Engineer: This site mixes small nonpolar side chains with acidic and basic ones, mostly along helices. How does a nanobody cover the greasy parts without stranding a charge?

Analyst: That is the problem posed by this DUF1311 domain-containing protein from Xanthomonadaceae. Every structure and outcome here is computed, not measured.

Engineer: The target is: MKSFTTLLLLLAGAAHADDHWCDLPRAHPLDAAMAVAMEASGGVTVDMHDAQGVAFDGWDAELNRLYRNVMQQFGDGVRAITLRDAQRAWLAWDRAETRSDLAQQAEGGSSGPLMVTALATQRRRARACTLHDMQGEP

The starting nanobody is: QVQLQESGGGLVQAGGSLRLSCVASGRDLRNDLWVWFRQAPGKERKFVAAILNSNTMYAESVKGRFTISRDNAKNTVHLQMNSLKPEDTAVYYCHSYSFDDGEEYWGKGTQVTVSS

Numbering runs sequentially along each chain, with no antibody scheme, and substitutions are always in the binder. Does the first candidate, L52Y+Y97E+E104W, bind more tightly or more loosely than the start?

Analyst: Far more loosely, by prediction, with no reliable pose. Originally, L52 in CDR2 rests on target V54 and D57. In CDR3, Y97 hydrogen-bonds to target H28 and E62, and E104 pairs with target R26. All three change together, so none can be singled out.

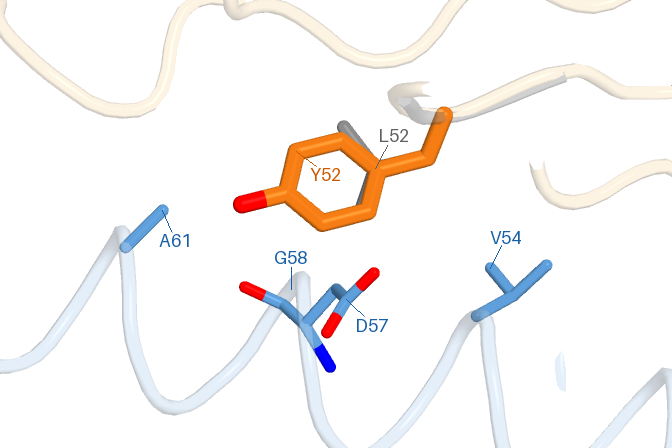
L52Y laid onto the earlier pose near target V54, D57, G58 and A61, with the old side chain gray, the new one orange and target residues blue. In every panel, a dashed line is a polar contact in that particular model; the description keeps to bonds found in a majority of the models.

Engineer: Does Y97K alone bring stronger binding?

Analyst: No, predicted binding weakens sharply, and no convincing complex forms. Lysine could in principle pair with target E62, but it lacks the ring that lies against target H28 and P29. I infer that this spot needs tyrosine's shape together with its hydroxyl.

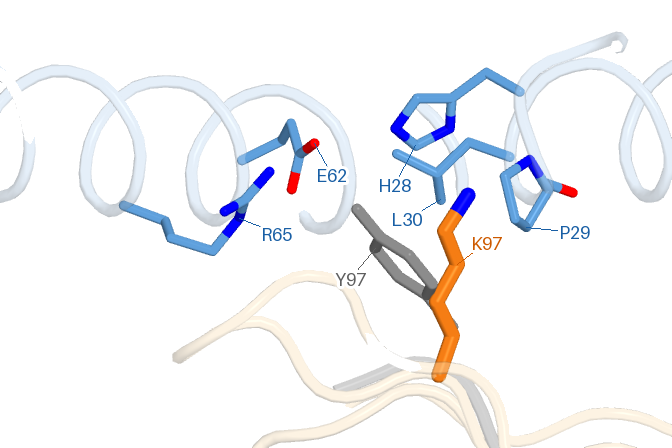
Y97K laid onto the earlier pose near target H28, P29, L30 and E62.

Engineer: Would D101Y bind weaker or stronger?

Analyst: Weaker, the prediction says. Either side chain at this CDR3 position only grazes target R65. Nearby, binder F99 shifts its backbone hydrogen bond from target R68 to R65, binder D100 gains a salt bridge to R68, and binder L52 leaves target V54. Removing negative charge near those arginines may be the cost.

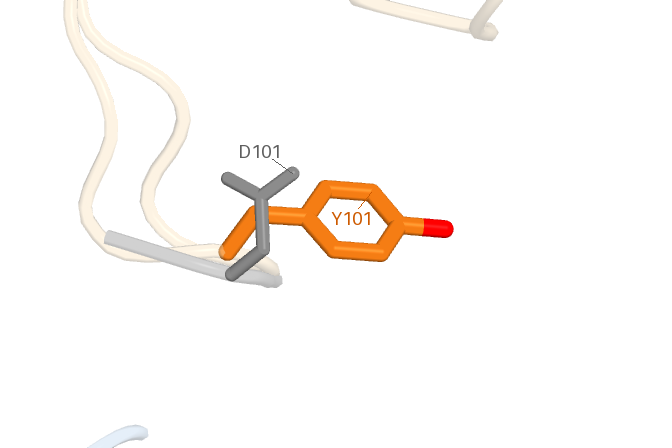
D101Y, with no target residue close enough to draw.

Engineer: Can I order T56I without worrying about losing binding?

Analyst: Predicted binding improves, so this becomes the best design so far. Both threonine and isoleucine at this CDR2 position merely brush target D50, so the contacts don't explain the gain.

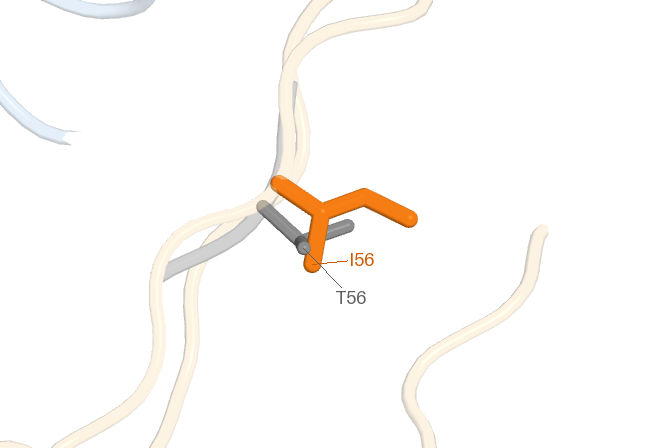
T56I, with no target residue near enough to show.

Engineer: With T56I kept, is Y97W+F99E+G102D tighter or looser?

Analyst: Much looser in the model, which finds no dependable pose. Besides replacing Y97, it removes the CDR3 ring of F99 from target L30, G58, A61 and E62. A carboxylate plausibly suits that largely nonpolar patch poorly, particularly beside another acid. G102, at the fringe near target R65, also changes, so the cause stays unresolved.

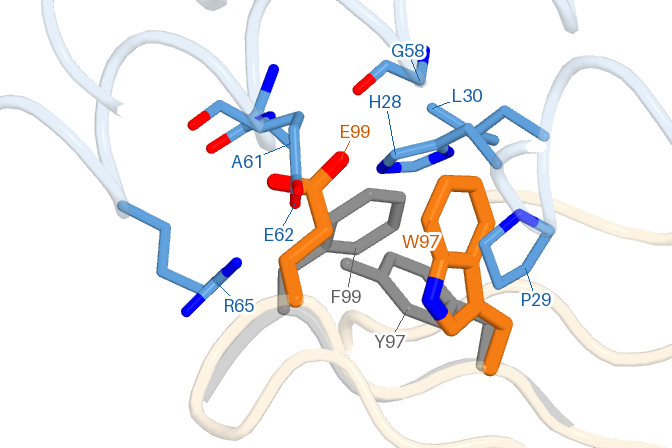
F99E and Y97W laid onto the earlier pose near target H28, L30, A61 and E62.

Engineer: Does N53T+S98Y+F99V strengthen binding?

Analyst: No, expected binding falls steeply, without a credible pose. N53 in CDR2 had hydrogen-bonded to target D57, while S98 in CDR3 only skimmed target R65. Valine keeps position 99 nonpolar but may be too short to cover phenylalanine's patch, although nothing here isolates it.

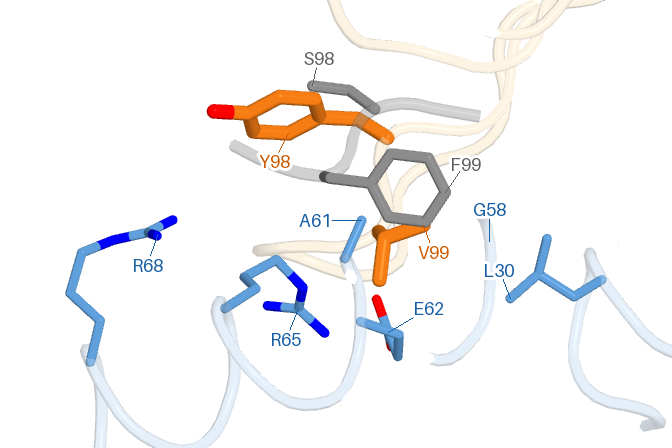
F99V and S98Y laid onto the earlier pose near target L30, A61, E62 and R65.

Engineer: Would L52F+F99V+E104T come out weaker or stronger?

Analyst: Far weaker, as modelled, again with no settled complex. In the best design so far, L52 leans on target D57 and E104 on target P29. Losing the F99 ring is a recurring suspect, but it always comes with other substitutions.

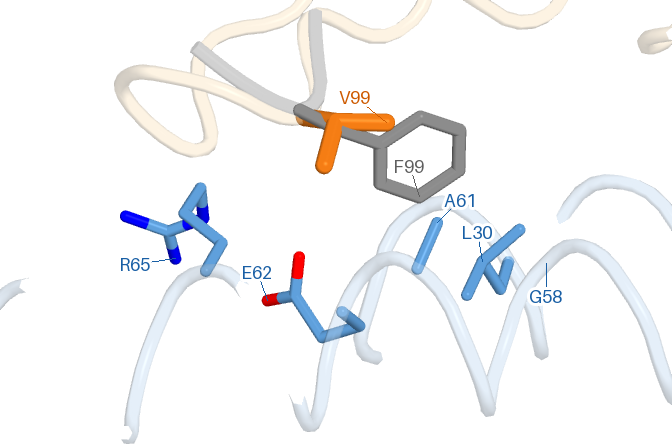
F99V laid onto the earlier pose near target L30, G58, A61 and E62.

Engineer: Is A59I+Y97W safe to order?

Analyst: No, a large drop is predicted, and the pose is uncertain. A59 in CDR2 had no lasting contact. Tryptophan keeps position 97 aromatic, but it is bulkier and lacks the hydroxyl for bonding to target H28 and E62. Either substitution could be responsible.

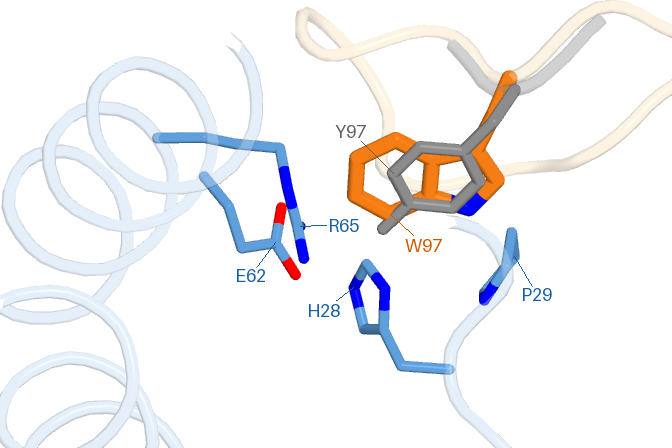
Y97W beside target H28, P29, E62 and R65.

Engineer: Does N31D+M57S bind more tightly or more loosely?

Analyst: More tightly, by prediction, and both carry forward. Position 31 in CDR1 stays clear of the target. M57 in CDR2 had spread across target M34, A37, D50, A51 and V54, whereas serine touches only D50 and A51. Binder K63 now lies against target D47 and binder Y97 against target L30, though binder N53 loses its hydrogen bond to target D57. The smaller residue may let the nanobody settle differently, but the credit belongs to the pair.

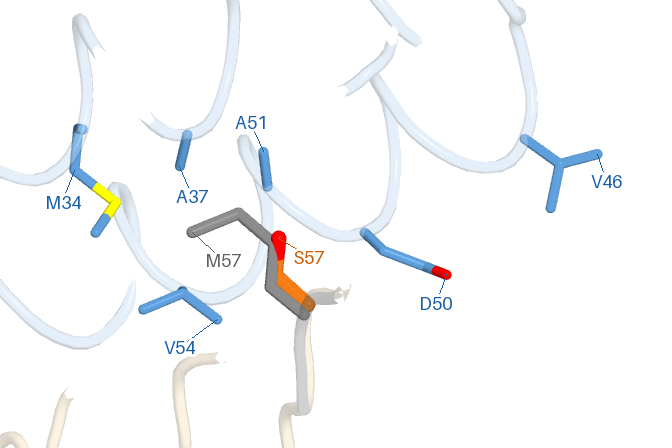
M57S among target M34, A37, D50, A51 and V54.

Engineer: On that new background, does N53G+D101N bind more strongly?

Analyst: No, computed binding weakens. Glycine gives up what little contact N53 still has with target D57, and position 101 remains at the edge of target R65. Added loop flexibility or lost charge could each matter.

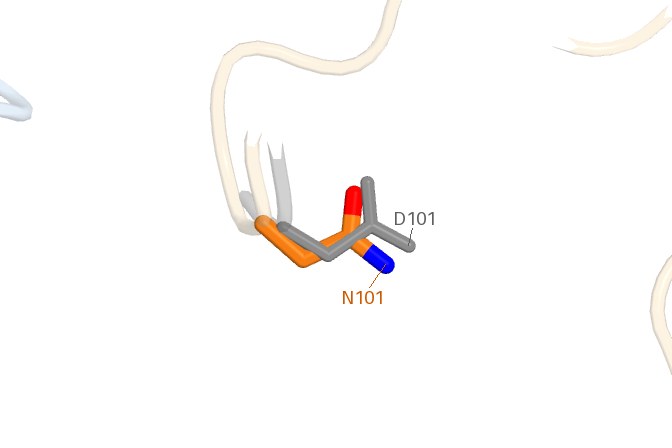
D101N, with the old binder laid onto the new pose and no target residue close enough to draw.

Engineer: Would N53R+A59Y be weaker or stronger?

Analyst: Weaker, the model suggests. The arginine forms salt bridges with target D57 and D60, and the tyrosine presses on target A40, which alanine hardly reached. The added contacts don't account for the decline, though exposed salt bridges often repay little of the cost of shedding water.

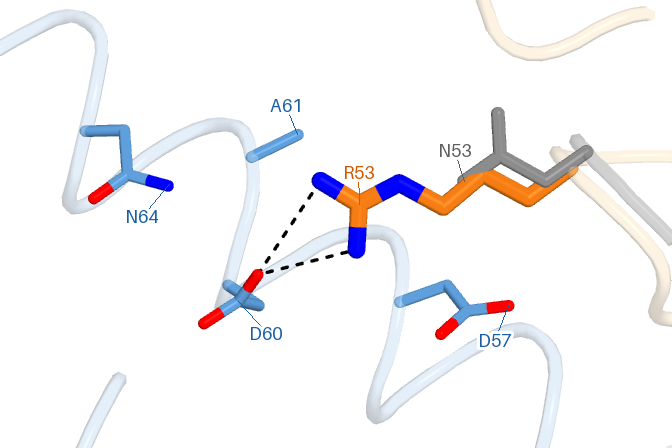
N53R near target D57, D60, A61 and N64.

Engineer: Can I order D101N by itself without losing binding?

Analyst: No, binding is expected to drop. Asparagine keeps aspartate's size and its marginal contact with target R65, but removes the charge. Taken with D101Y, that suggests a longer-range attraction to the target's arginines.

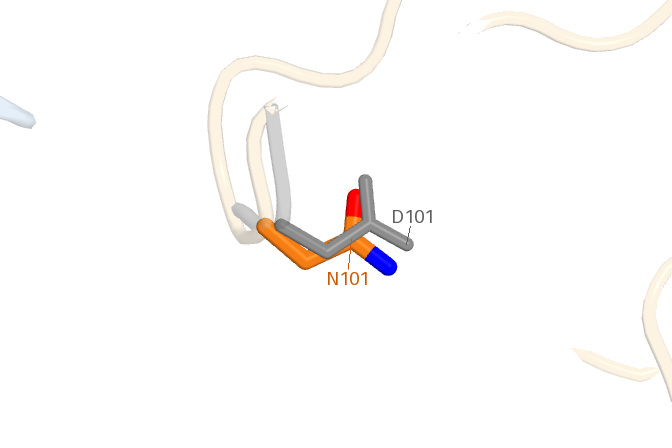
D101N alone, with no target residue within drawing distance.

Engineer: Is A50M+S98Y tighter or looser?

Analyst: Far looser in the prediction, and the binder adopts a different pose. A50 in CDR2 had just reached target V54, while methionine lies against both V54 and L30. Y98 loses serine's faint contact with target R65. Extra bulk at either position may displace the binder.

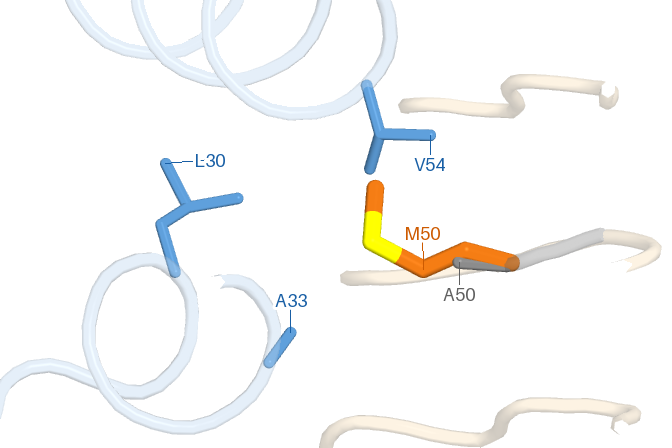
A50M near target L30, A33 and V54, with the old binder laid onto the new pose.

Engineer: Does A59F give stronger binding?

Analyst: No, modelled binding weakens greatly. The ring sits against target A40, as tyrosine did. Every larger residue tried at 59 appears in a poorer candidate, and this one stands alone, so I infer that there is little useful room here.

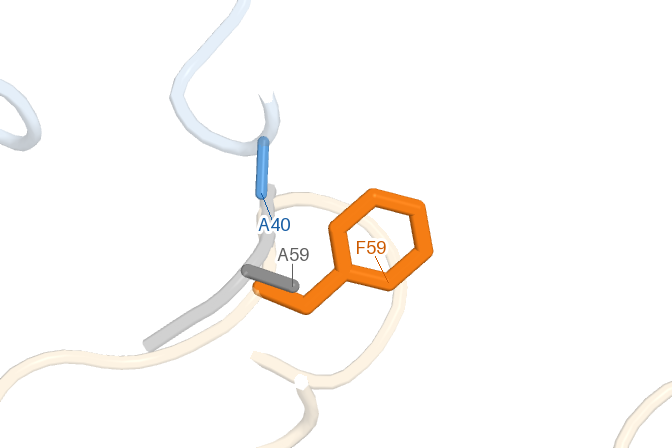
A59F beside target A40.

Engineer: Would S98D bind weaker or stronger?

Analyst: Weaker, according to the prediction. Aspartate, like serine, scarcely meets target R65 and forms no salt bridge. The contacts offer no explanation, but adding an acid near that arginine is evidently not enough.

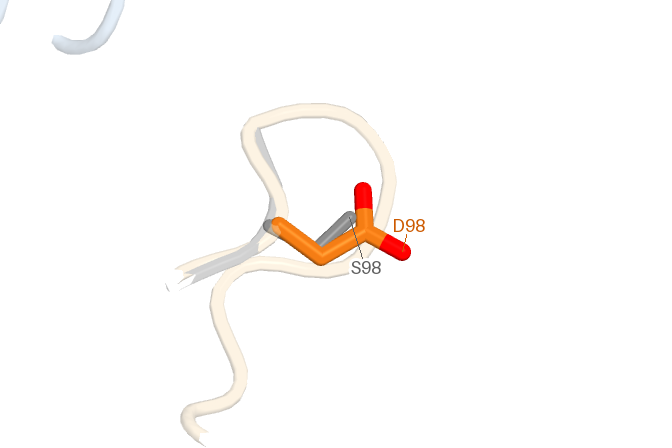
S98D, with no target residue close enough to appear.

Engineer: Could I order S98F+D100I+D101Q and keep binding?

Analyst: No, predicted binding falls heavily, with no trustworthy pose. All three CDR3 residues had bordered target R65, and D100 also bordered target R68. Removing acids while adding nonpolar bulk probably suits this basic edge badly, though the effects can't be separated.

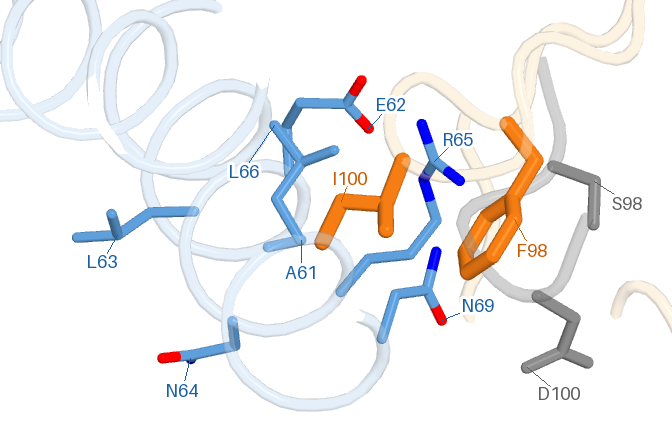
D100I and S98F laid onto the earlier pose near target E62, N64, R65 and N69.

Engineer: Does L29I+W34V+N55S bind more tightly or more loosely?

Analyst: More tightly, as computed, making it the best design so far. The CDR1 positions, 29 and 34, make no sustained target contact before or after. In CDR2, S55 keeps asparagine's hydrogen bond to target D57 and its contact with target V54, while leaving G53. The gain might come from that compact donor or from changes in the binder's own packing.

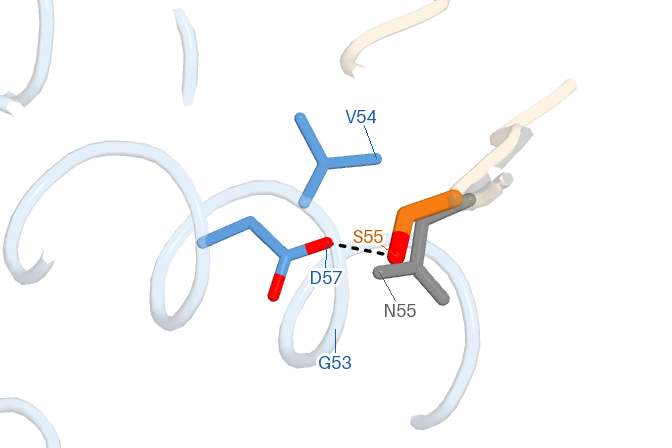
N55S beside target G53, V54 and D57.

Engineer: From there, does L33P+S55N strengthen binding?

Analyst: No, predicted binding weakens drastically, and no reliable pose remains. L33 in CDR1 had lightly touched target L30, A33 and V54, while S55 bonded to target D57. Asparagine at 55 was compatible with earlier complexes, so I suspect proline, which restricts the backbone and removes its amide hydrogen. That remains an inference.

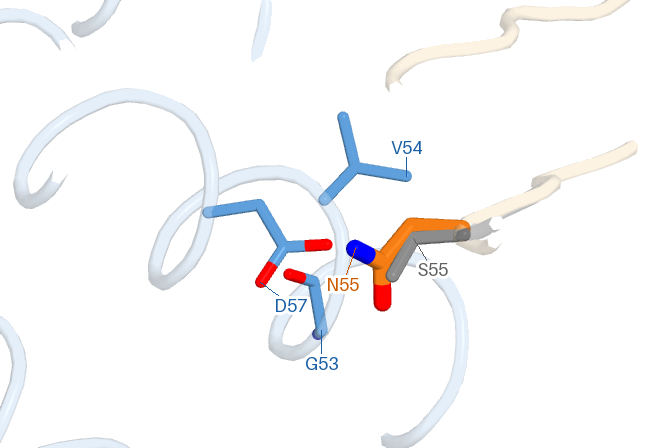
S55N laid onto the earlier pose near target G53, V54 and D57.

Engineer: Which design comes out best overall?

Analyst: The one carrying L29I+N31D+W34V+N55S+T56I+M57S. It has a confidently modelled interface and is predicted to bind far better than the start.

Its sequence is: QVQLQESGGGLVQAGGSLRLSCVASGRDIRDDLVVWFRQAPGKERKFVAAILNSSISYAESVKGRFTISRDNAKNTVHLQMNSLKPEDTAVYYCHSYSFDDGEEYWGKGTQVTVSS

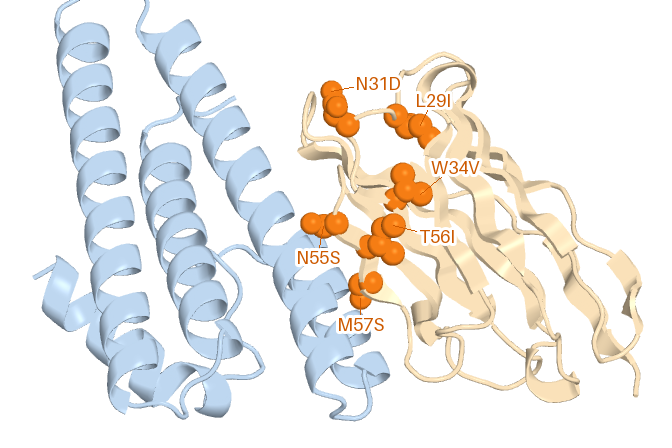
The final complex, with the target pale blue, the binder pale orange and side chains that differ from the start as orange spheres.

Engineer: So what does this target want from a binder?

Analyst: The predictions favor an aromatic pair in CDR3. Binder Y97 hydrogen-bonds to target H28 and E62 and covers P29 and L30. Binder F99 spans target L30, G58, A61 and E62, with its backbone bonded to R68. The evidence for tyrosine is more direct, since F99 never changes alone.

In CDR2, they favor compact residues: binder L52 against target D57, S55 donating a hydrogen bond to it, and S57 against target D50. Isoleucine is preferred to threonine at 56, for unclear reasons. The framework contributes too, with binder F37 and F47 on target V36, F47 also covering A37 and A40, and the backbone of binder E60 bonded to A40.

Matched charges line the edges, where binder K63 pairs with target D47 and D50, and binder E104 with target R26. The predictions also favor keeping binder D101 acidic despite its slight contact. They argue against replacing Y97, enlarging A59 or swapping S98 for an acid, and, less certainly, against bulk at binder positions 50 and 98 or proline at 33. Added contacts alone are a poor guide to predicted binding at this site.